# Mutating a minibinder against an Rrf2 family regulator

The target was an Rrf2 family transcriptional regulator from Desulfomicrobiaceae.

Target sequence: MRISARTRYATRILLDLAEHAASAPSPVSDVAARTGITPQFIEQIMKTLRRCGLVASRRGVAGGYVLAADPASISLGTIVRCTEELQDLAPCVDESERCHRADGCRTRQAWQRVSQVLFAELDAISLQELLSGDVQQCAGATGPLDGGESA

Starting binder sequence: GFEALLAQFDFDQVQNDAKYRMYFWEQLFPYFDQLLDNGISLEELKQVFAEMREYLKEEIKGWSEEEQDDFLFLFDAALEIEVEKWEELQRQ

A model of the two together, with the target as the first chain:
């Protein structure tokens, strides 16, 4: 399984809102300037994030986007569930005539178990931990990411 | 067509300069909107995007796998945006 570009961009946008929208909504132009993501793409990703209940829009002159939930309650697992279409490692194989035996069910069950472990780990990492830098990548490494994100 | 538009860009700068990459997209969206304004069918719109996608894959084939994936994700998202606009125009 590979984390998609949609998920990576969505995470960057959510981090930006968590960091900069605490006291006032962020208009798309501000999010674009801070993240380097083109406004049209931010709007498209915001549609997905609104549908999932992760952001809300505010109308008016001081309008823009805010997080719709506490950063401590938004996990990487929440973000992945919102942005990825294939959350299971293996779809149901029991839909074909060739898969009448327990072997097909056993294979699906194995992948379901792996998926559960994966999401348990993703759910353990919150947006708040990412903001504060509590999620360390390597022991003894200097500082958090030194602006090494890809655009 | 789109070949003349795309030939204007320096793909090394699209790869490496965030401001230039934003400028790249800012030039492409008006071109897509013009196709819609000229009454393109949905099938033709998707065909133009498919041909553009192949052109762009060739231009960026020397980029890292992550860079190619990110760029093509954005290109595919642009199609989604223009399809939604196309659908809105049909409802008018």
């Amino acid at each position: 399984m590979r984390i998609s570009a949609r998920t990576r961009y969505a995470t960057r946008i959510l981090l930006d809102l968590a960091e900069h929208a605490a006291s006032a909504p962020s208009p798309v132009s501000d999010v674009a300037a801070r993240t380097g993501i083109t406004p049209q793409f931010i709007e498209q990703i915001m549609k997905t994030l609104r549908r999932c209940g992760l952001v809300a829009s505010r109308r008016g002159v001081a309008g823009g986007y805010v997080l719709a939930a506490d950063p401590a309650s938004i996990s990487l697992g929440t973000i992945v569930r919102c942005t990825e279409e294939l959350q299971d490692l293996a779809p149901c194989v029991d839909e074909s005539e060739r898969c009448h035996r327990a072997d097909g069910c056993r294979t699906r069950q194995a992948w379901q178990r792996v998926s559960q472990v994966l999401f348990a780990e993703l759910d353990a990492i919150s947006l708040q931990e990412l903001l504060s830098g509590d999620v360390q990548q390597c022991a003894g490494a200097t500082g958090p990411l030194d602006g090494g994100e890809s655009a | 067509g789109f070949e003349a538009l795309l030939a204007q860009f320096d793909f090394d700068q699209v790869q490496n300069d965030a401001k230039y990459r934003m400028y790249f997209w800012e030039q492409l969206f008006p071109y897509f909107d013009q196709l819609l304004d000229n009454g393109i069918s949905l099938e033709e719109l998707k065909q133009v995007f498919a041909e553009m996608r192949e052109y762009l894959k060739e231009e960026i084939k020397g980029w890292s796998e992550e860079e190619q994936d990110d760029f093509l994700f954005l290109f595919d998202a642009a199609l989604e945006i223009e399809v939604e606009k196309w659908e809105e125009l049909q409802r008018q």

Every structure and every effect on binding described here came from computation, not experiment.

## 1. D69E/F75H/L89R

D69E/F75H/L89R was predicted to be helpful relative to the starting binder. Binder Asp69 had formed a salt bridge with target Arg8, and the longer glutamate reached target Arg2 as well. Positions 75 and 89 made no lasting contact before or after, so D69E seemed the likeliest contributor, although it was never tested alone. This mutant became the parent.

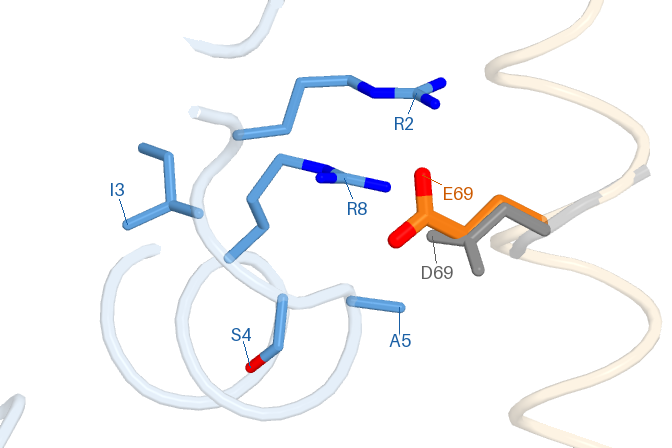
D69E near target Arg2 and Arg8, with the old side chain in gray, the new one in orange and target residues in blue. These views use one predicted model apiece and draw its polar contacts as dashes; only those that persist from model to model count as bonds in the text.

## 2. E84Y

E84Y was computed to be strongly unfavorable. Binder Glu84 had hydrogen-bonded to target Gln44 and paired with target Lys47, whereas the uncharged tyrosine only grazed the lysine. Farther away, binder Glu69 lost its bridge to target Arg8, and binder Asp70 its packing against target Tyr9. The parent was kept.

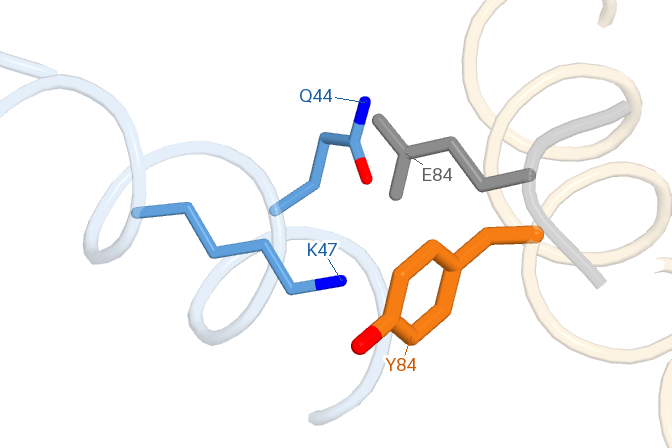
E84Y beside target Gln44 and Lys47.

## 3. F29H/D70L/L74I

The triple mutant F29H/D70L/L74I was predicted to be very harmful and was dropped. In the parent, Phe29 lay against target Gln40 and Phe41, Asp70 engaged target Arg8 and Tyr9, and Leu74 touched target Tyr9 and Phe41. The mutant could not be placed reliably on the target. Losing the acid or disturbing the hydrophobic packing could each have contributed.

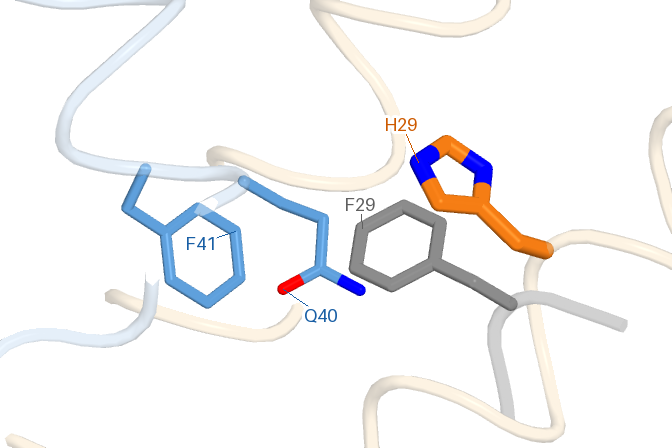
F29H with target Gln40 and Phe41.

## 4. W25F

Although it kept an aromatic ring, W25F was computed to be highly unfavorable. Binder Trp25 had rested on target Thr38 and Phe41, and with phenylalanine no trustworthy binding mode emerged. The broader indole probably covered this patch in a way the smaller ring could not. Tryptophan stayed.

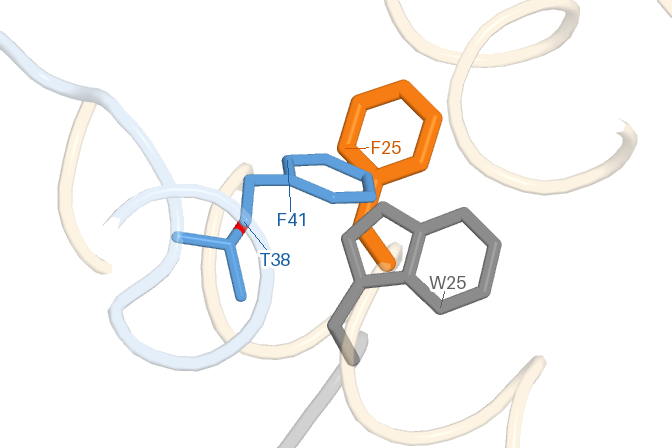
W25F next to target Thr38 and Phe41.

## 5. E66D/E80R/I81M

Together, E66D/E80R/I81M were predicted to be severely harmful, and none was retained. Binder Glu66 had formed a salt bridge with target Arg8, which the shorter aspartate hardly reached. Binder Glu80 had only brushed target Arg6 and Gln44, but its replacement put a positive charge close to that arginine. Methionine preserved the contacts of binder Ile81 with target Gln40, Phe41 and Gln44, and binder Glu69 gained packing against target Arg2. Poorer charge pairing seemed the likely cause, though no mutation was isolated.

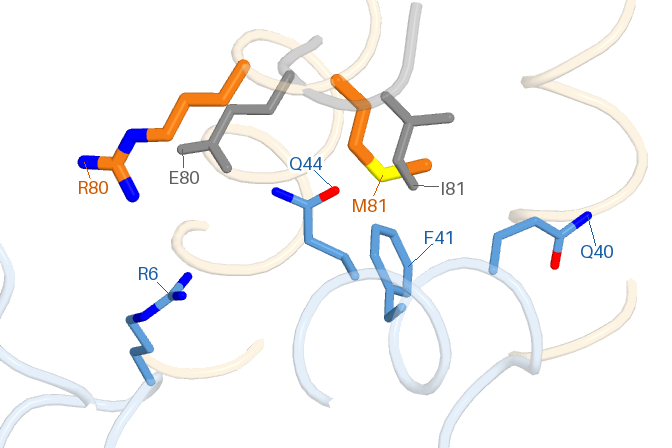
I81M and E80R with target Arg6, Gln40, Phe41 and Gln44.

## 6. E84F

E84F was computed to be unfavorable, leaving the parent in place. Like tyrosine, phenylalanine gave up the hydrogen bond to target Gln44 and the salt bridge to target Lys47 for a glancing contact with that lysine. Both results suggested that this site valued a carboxylate over an aromatic surface.

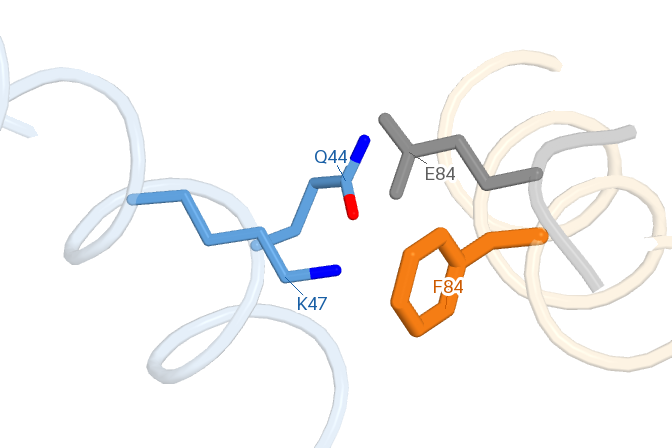
E84F alongside target Gln44 and Lys47.

## 7. M22L/E66Q/E69L

The combination M22L/E66Q/E69L was predicted to be very harmful and was discarded. The parent's Met22 lay against target Gly36 and Thr38, its Glu66 paired with target Arg8, and its Glu69 with target Arg2 and Arg8. The mutant's placement was too uncertain to read new contacts, but removing acids that faced these arginines plausibly played a part.

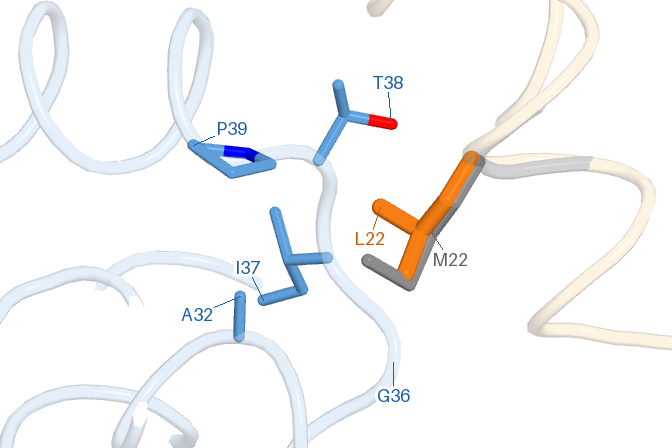
M22L, superimposed on the parent's pose, near target Ala32, Gly36 and Thr38.

## 8. I81L

I81L was computed to be strongly unfavorable. Binder Ile81 had nestled against target Gln40, Phe41 and Gln44, while the leucine mutant gave no dependable arrangement of the complex. These side chains share their size and hydrophobic character but branch at different carbons, so shape probably mattered here. Isoleucine was kept.

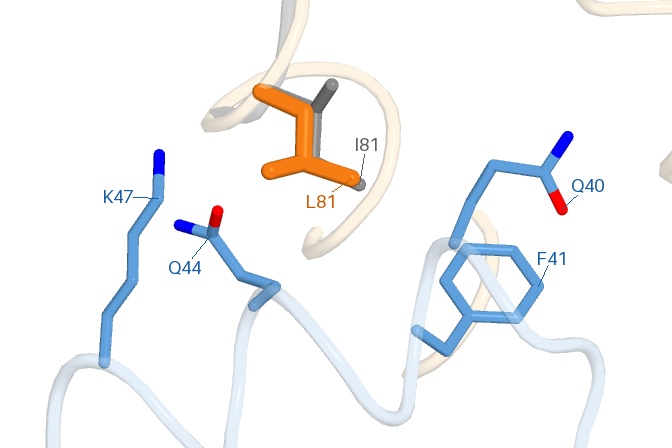
I81L, overlaid on the parent's pose, with target Gln40, Phe41, Gln44 and Lys47.

## 9. M22L

On its own, M22L was predicted to be harmful and was not adopted. Leucine kept the contact with target Thr38 but lost target Gly36, perhaps because it lacked methionine's reach and flexibility. The bridge from binder Glu69 to target Arg8 also disappeared, as did the packing of binder Asp70 on target Tyr9. The penalty was smaller than in mutant 7, suggesting that replacing the glutamates had added to the damage there.

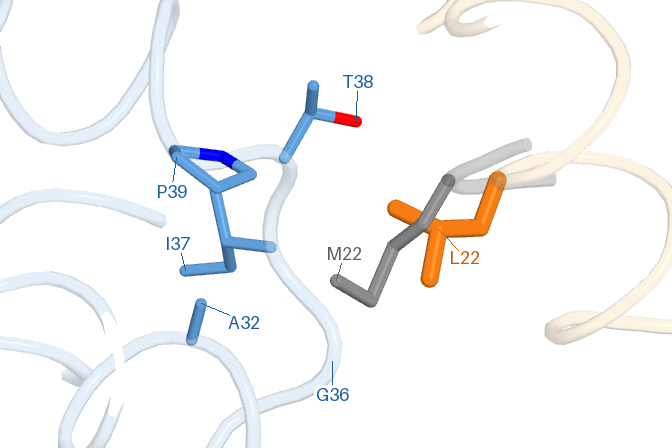
M22L beside target Ala32 and the stretch from Gly36 to Pro39.

## 10. E66K

The charge reversal E66K was computed to be unfavorable. Where glutamate had formed a salt bridge with target Arg8, lysine set a like charge nearby and presumably repelled it. Binder Asp70 also stopped packing against target Tyr9. The parent stood.

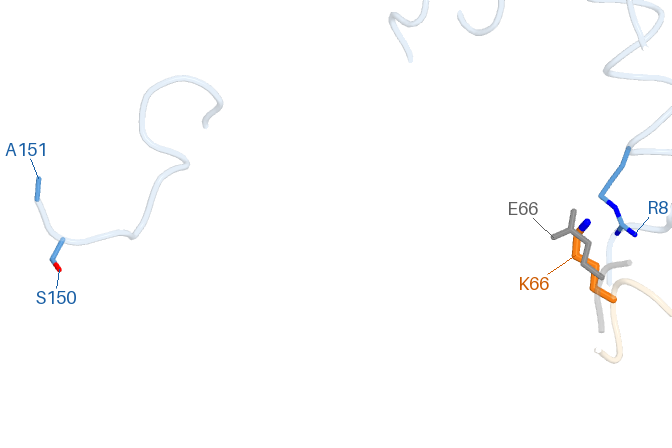
E66K with target Arg8, Ser150 and Ala151.

## 11. L74D

L74D was predicted to be harmful and was set aside. Binder Leu74 had packed against target Tyr9 and Phe41, whereas aspartate formed a salt bridge with target Arg8 and a hydrogen bond to Tyr9. The binder shifted, bringing its Glu26 onto target Pro39 and its Phe73 onto target Ser4 and Arg8. Meanwhile its Glu66 and Glu69 lost their bridges to Arg8, and its Asp70 came away from Tyr9. The new polar contacts apparently did not repay the lost bridges and hydrophobic packing.

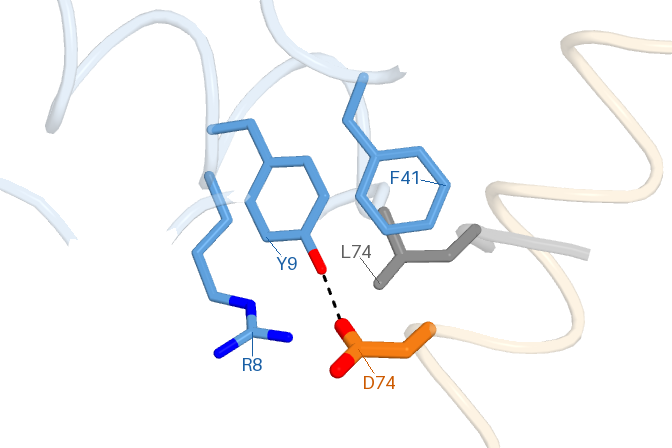
L74D among target Arg8, Tyr9 and Phe41.

## 12. R21H/D70W/L74T

R21H/D70W/L74T was computed to be highly unfavorable, so the parent remained. No reliable complex was obtained. Binder Arg21 had made no persistent target contact, which cast suspicion on the other mutations: tryptophan removed an acid paired with target Arg8, and threonine offered less hydrophobic surface to target Tyr9 and Phe41.

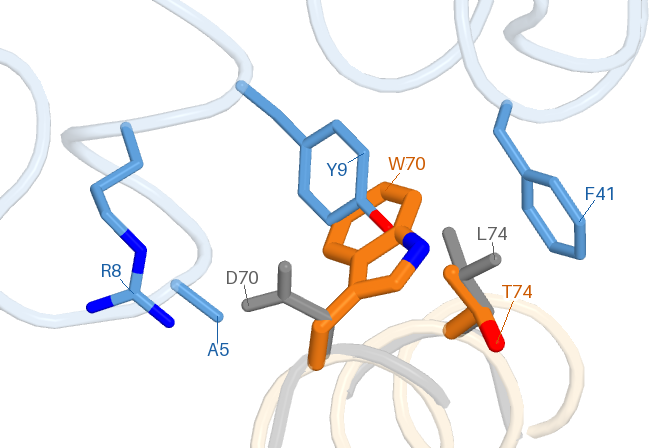
D70W and L74T, placed on the parent's pose, with target Ala5, Arg8, Tyr9 and Phe41.

## 13. A77L

A77L was predicted to be very helpful. Binder Ala77 had touched only target Phe41; leucine held that contact and extended to target Gln44 and Ile45. The larger hydrophobic side chain probably filled space that alanine had left open against this target helix. The mutant became the new parent, with D69E/F75H/L89R carried along.

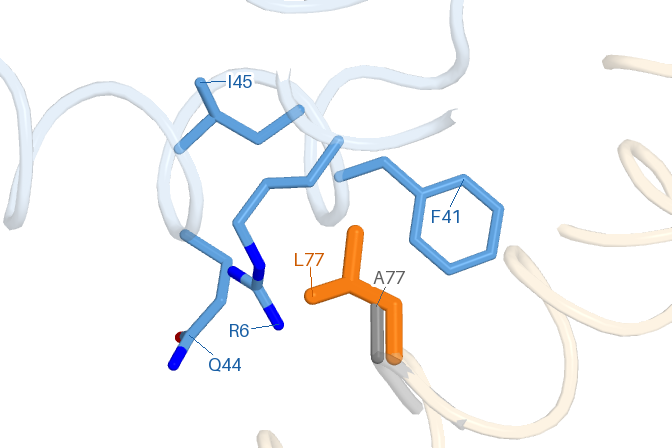
A77L with target Arg6, Phe41, Gln44 and Ile45.

## 14. A18S/R53K/V83I

Against the new parent, A18S/R53K/V83I was predicted to be harmless but essentially neutral. Binder residue 18 only skimmed target Gly36 as either alanine or serine, and positions 53 and 83 had no stable target contact. Binder Met22 picked up target Thr38 without evident benefit. These mutations were not carried forward.

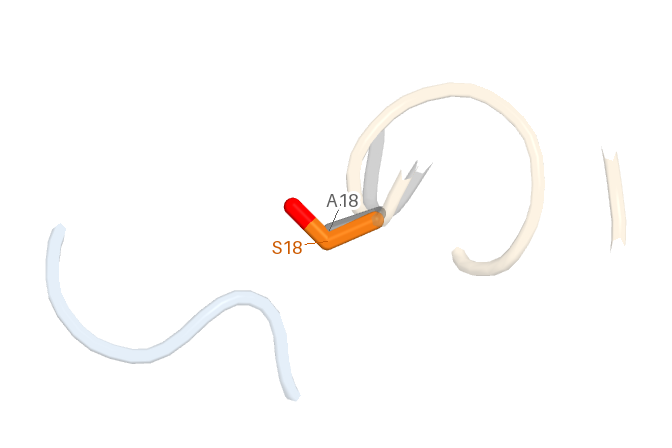
A18S, with no target residue near enough to be drawn.

## 15. M22Y/F73V/L77F

M22Y/F73V/L77F was computed to be strongly unfavorable and was rejected. Binder Tyr22 contacted target Ile37, Thr38 and Pro39 in place of Ala32 and Gly36. Binder Phe73 had covered target Ala5, Arg6 and Tyr9, but valine reached only Ala5. Binder Phe77 kept leucine's partners and added target Arg6, yet binder Glu80 lost its hold on target Gln44, and binder Ile81 lost target Gln40. A gap at position 73 or crowding at 77 could have been responsible, but the effects could not be separated.

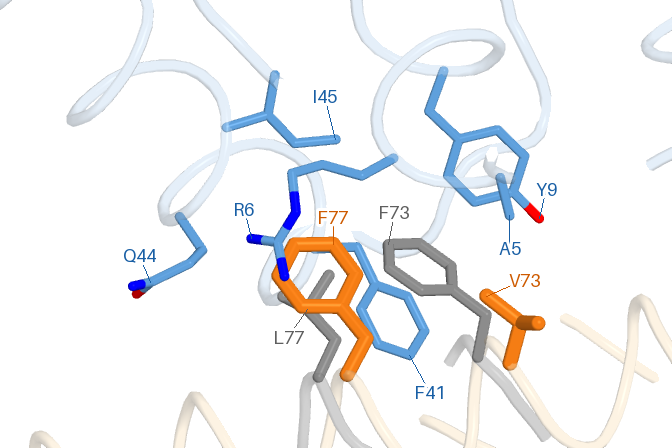
L77F and F73V with target Ala5, Arg6, Tyr9, Phe41, Gln44 and Ile45.

## The resulting design and what the predictions favored

The best design was mutant 13, carrying D69E/F75H/A77L/L89R, and its predicted binding was far better than that of the starting binder.

Final sequence: GFEALLAQFDFDQVQNDAKYRMYFWEQLFPYFDQLLDNGISLEELKQVFAEMREYLKEEIKGWSEEEQEDFLFLHDLALEIEVEKWEERQRQ

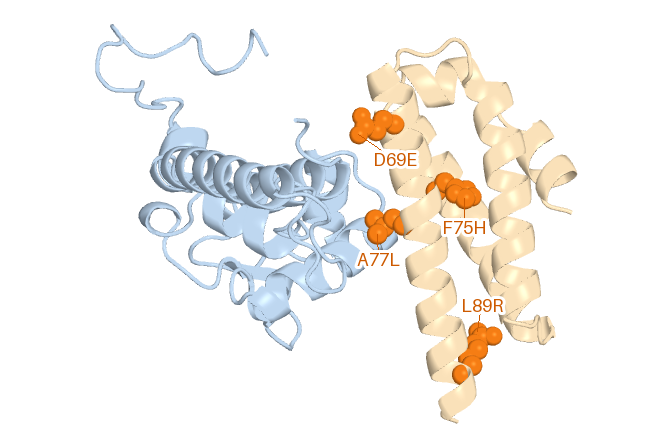
The whole final complex, with the target in pale blue, the binder in pale orange and side chains that differ from the start as orange spheres.

The predictions favored a close hydrophobic fit around target Phe41, supplied by binder Trp25, Phe29, Leu74, Leu77, Ala78 and Ile81. Single mutations supported tryptophan over phenylalanine at 25, leucine over aspartate at 74, leucine over alanine at 77, and isoleucine over leucine at 81. On the flanks, binder Met22, preferred to leucine, met target Ala32 and Gly36, while binder Phe73 covered target Ala5, Arg6 and Tyr9.

Around this core, the predictions favored acids facing the target's basic residues. In the final model, binder Glu69, Asp70, Glu80 and Glu84 paired with target Arg2, Arg8, Arg6 and Lys47, respectively, and the last two acids also hydrogen-bonded to target Gln44. Glutamate was likewise preferred to lysine at binder position 66. The changes to avoid, by these predictions, were positive charges beside the target's arginines, aromatic rings at binder position 84, and smaller or more polar side chains in the hydrophobic core.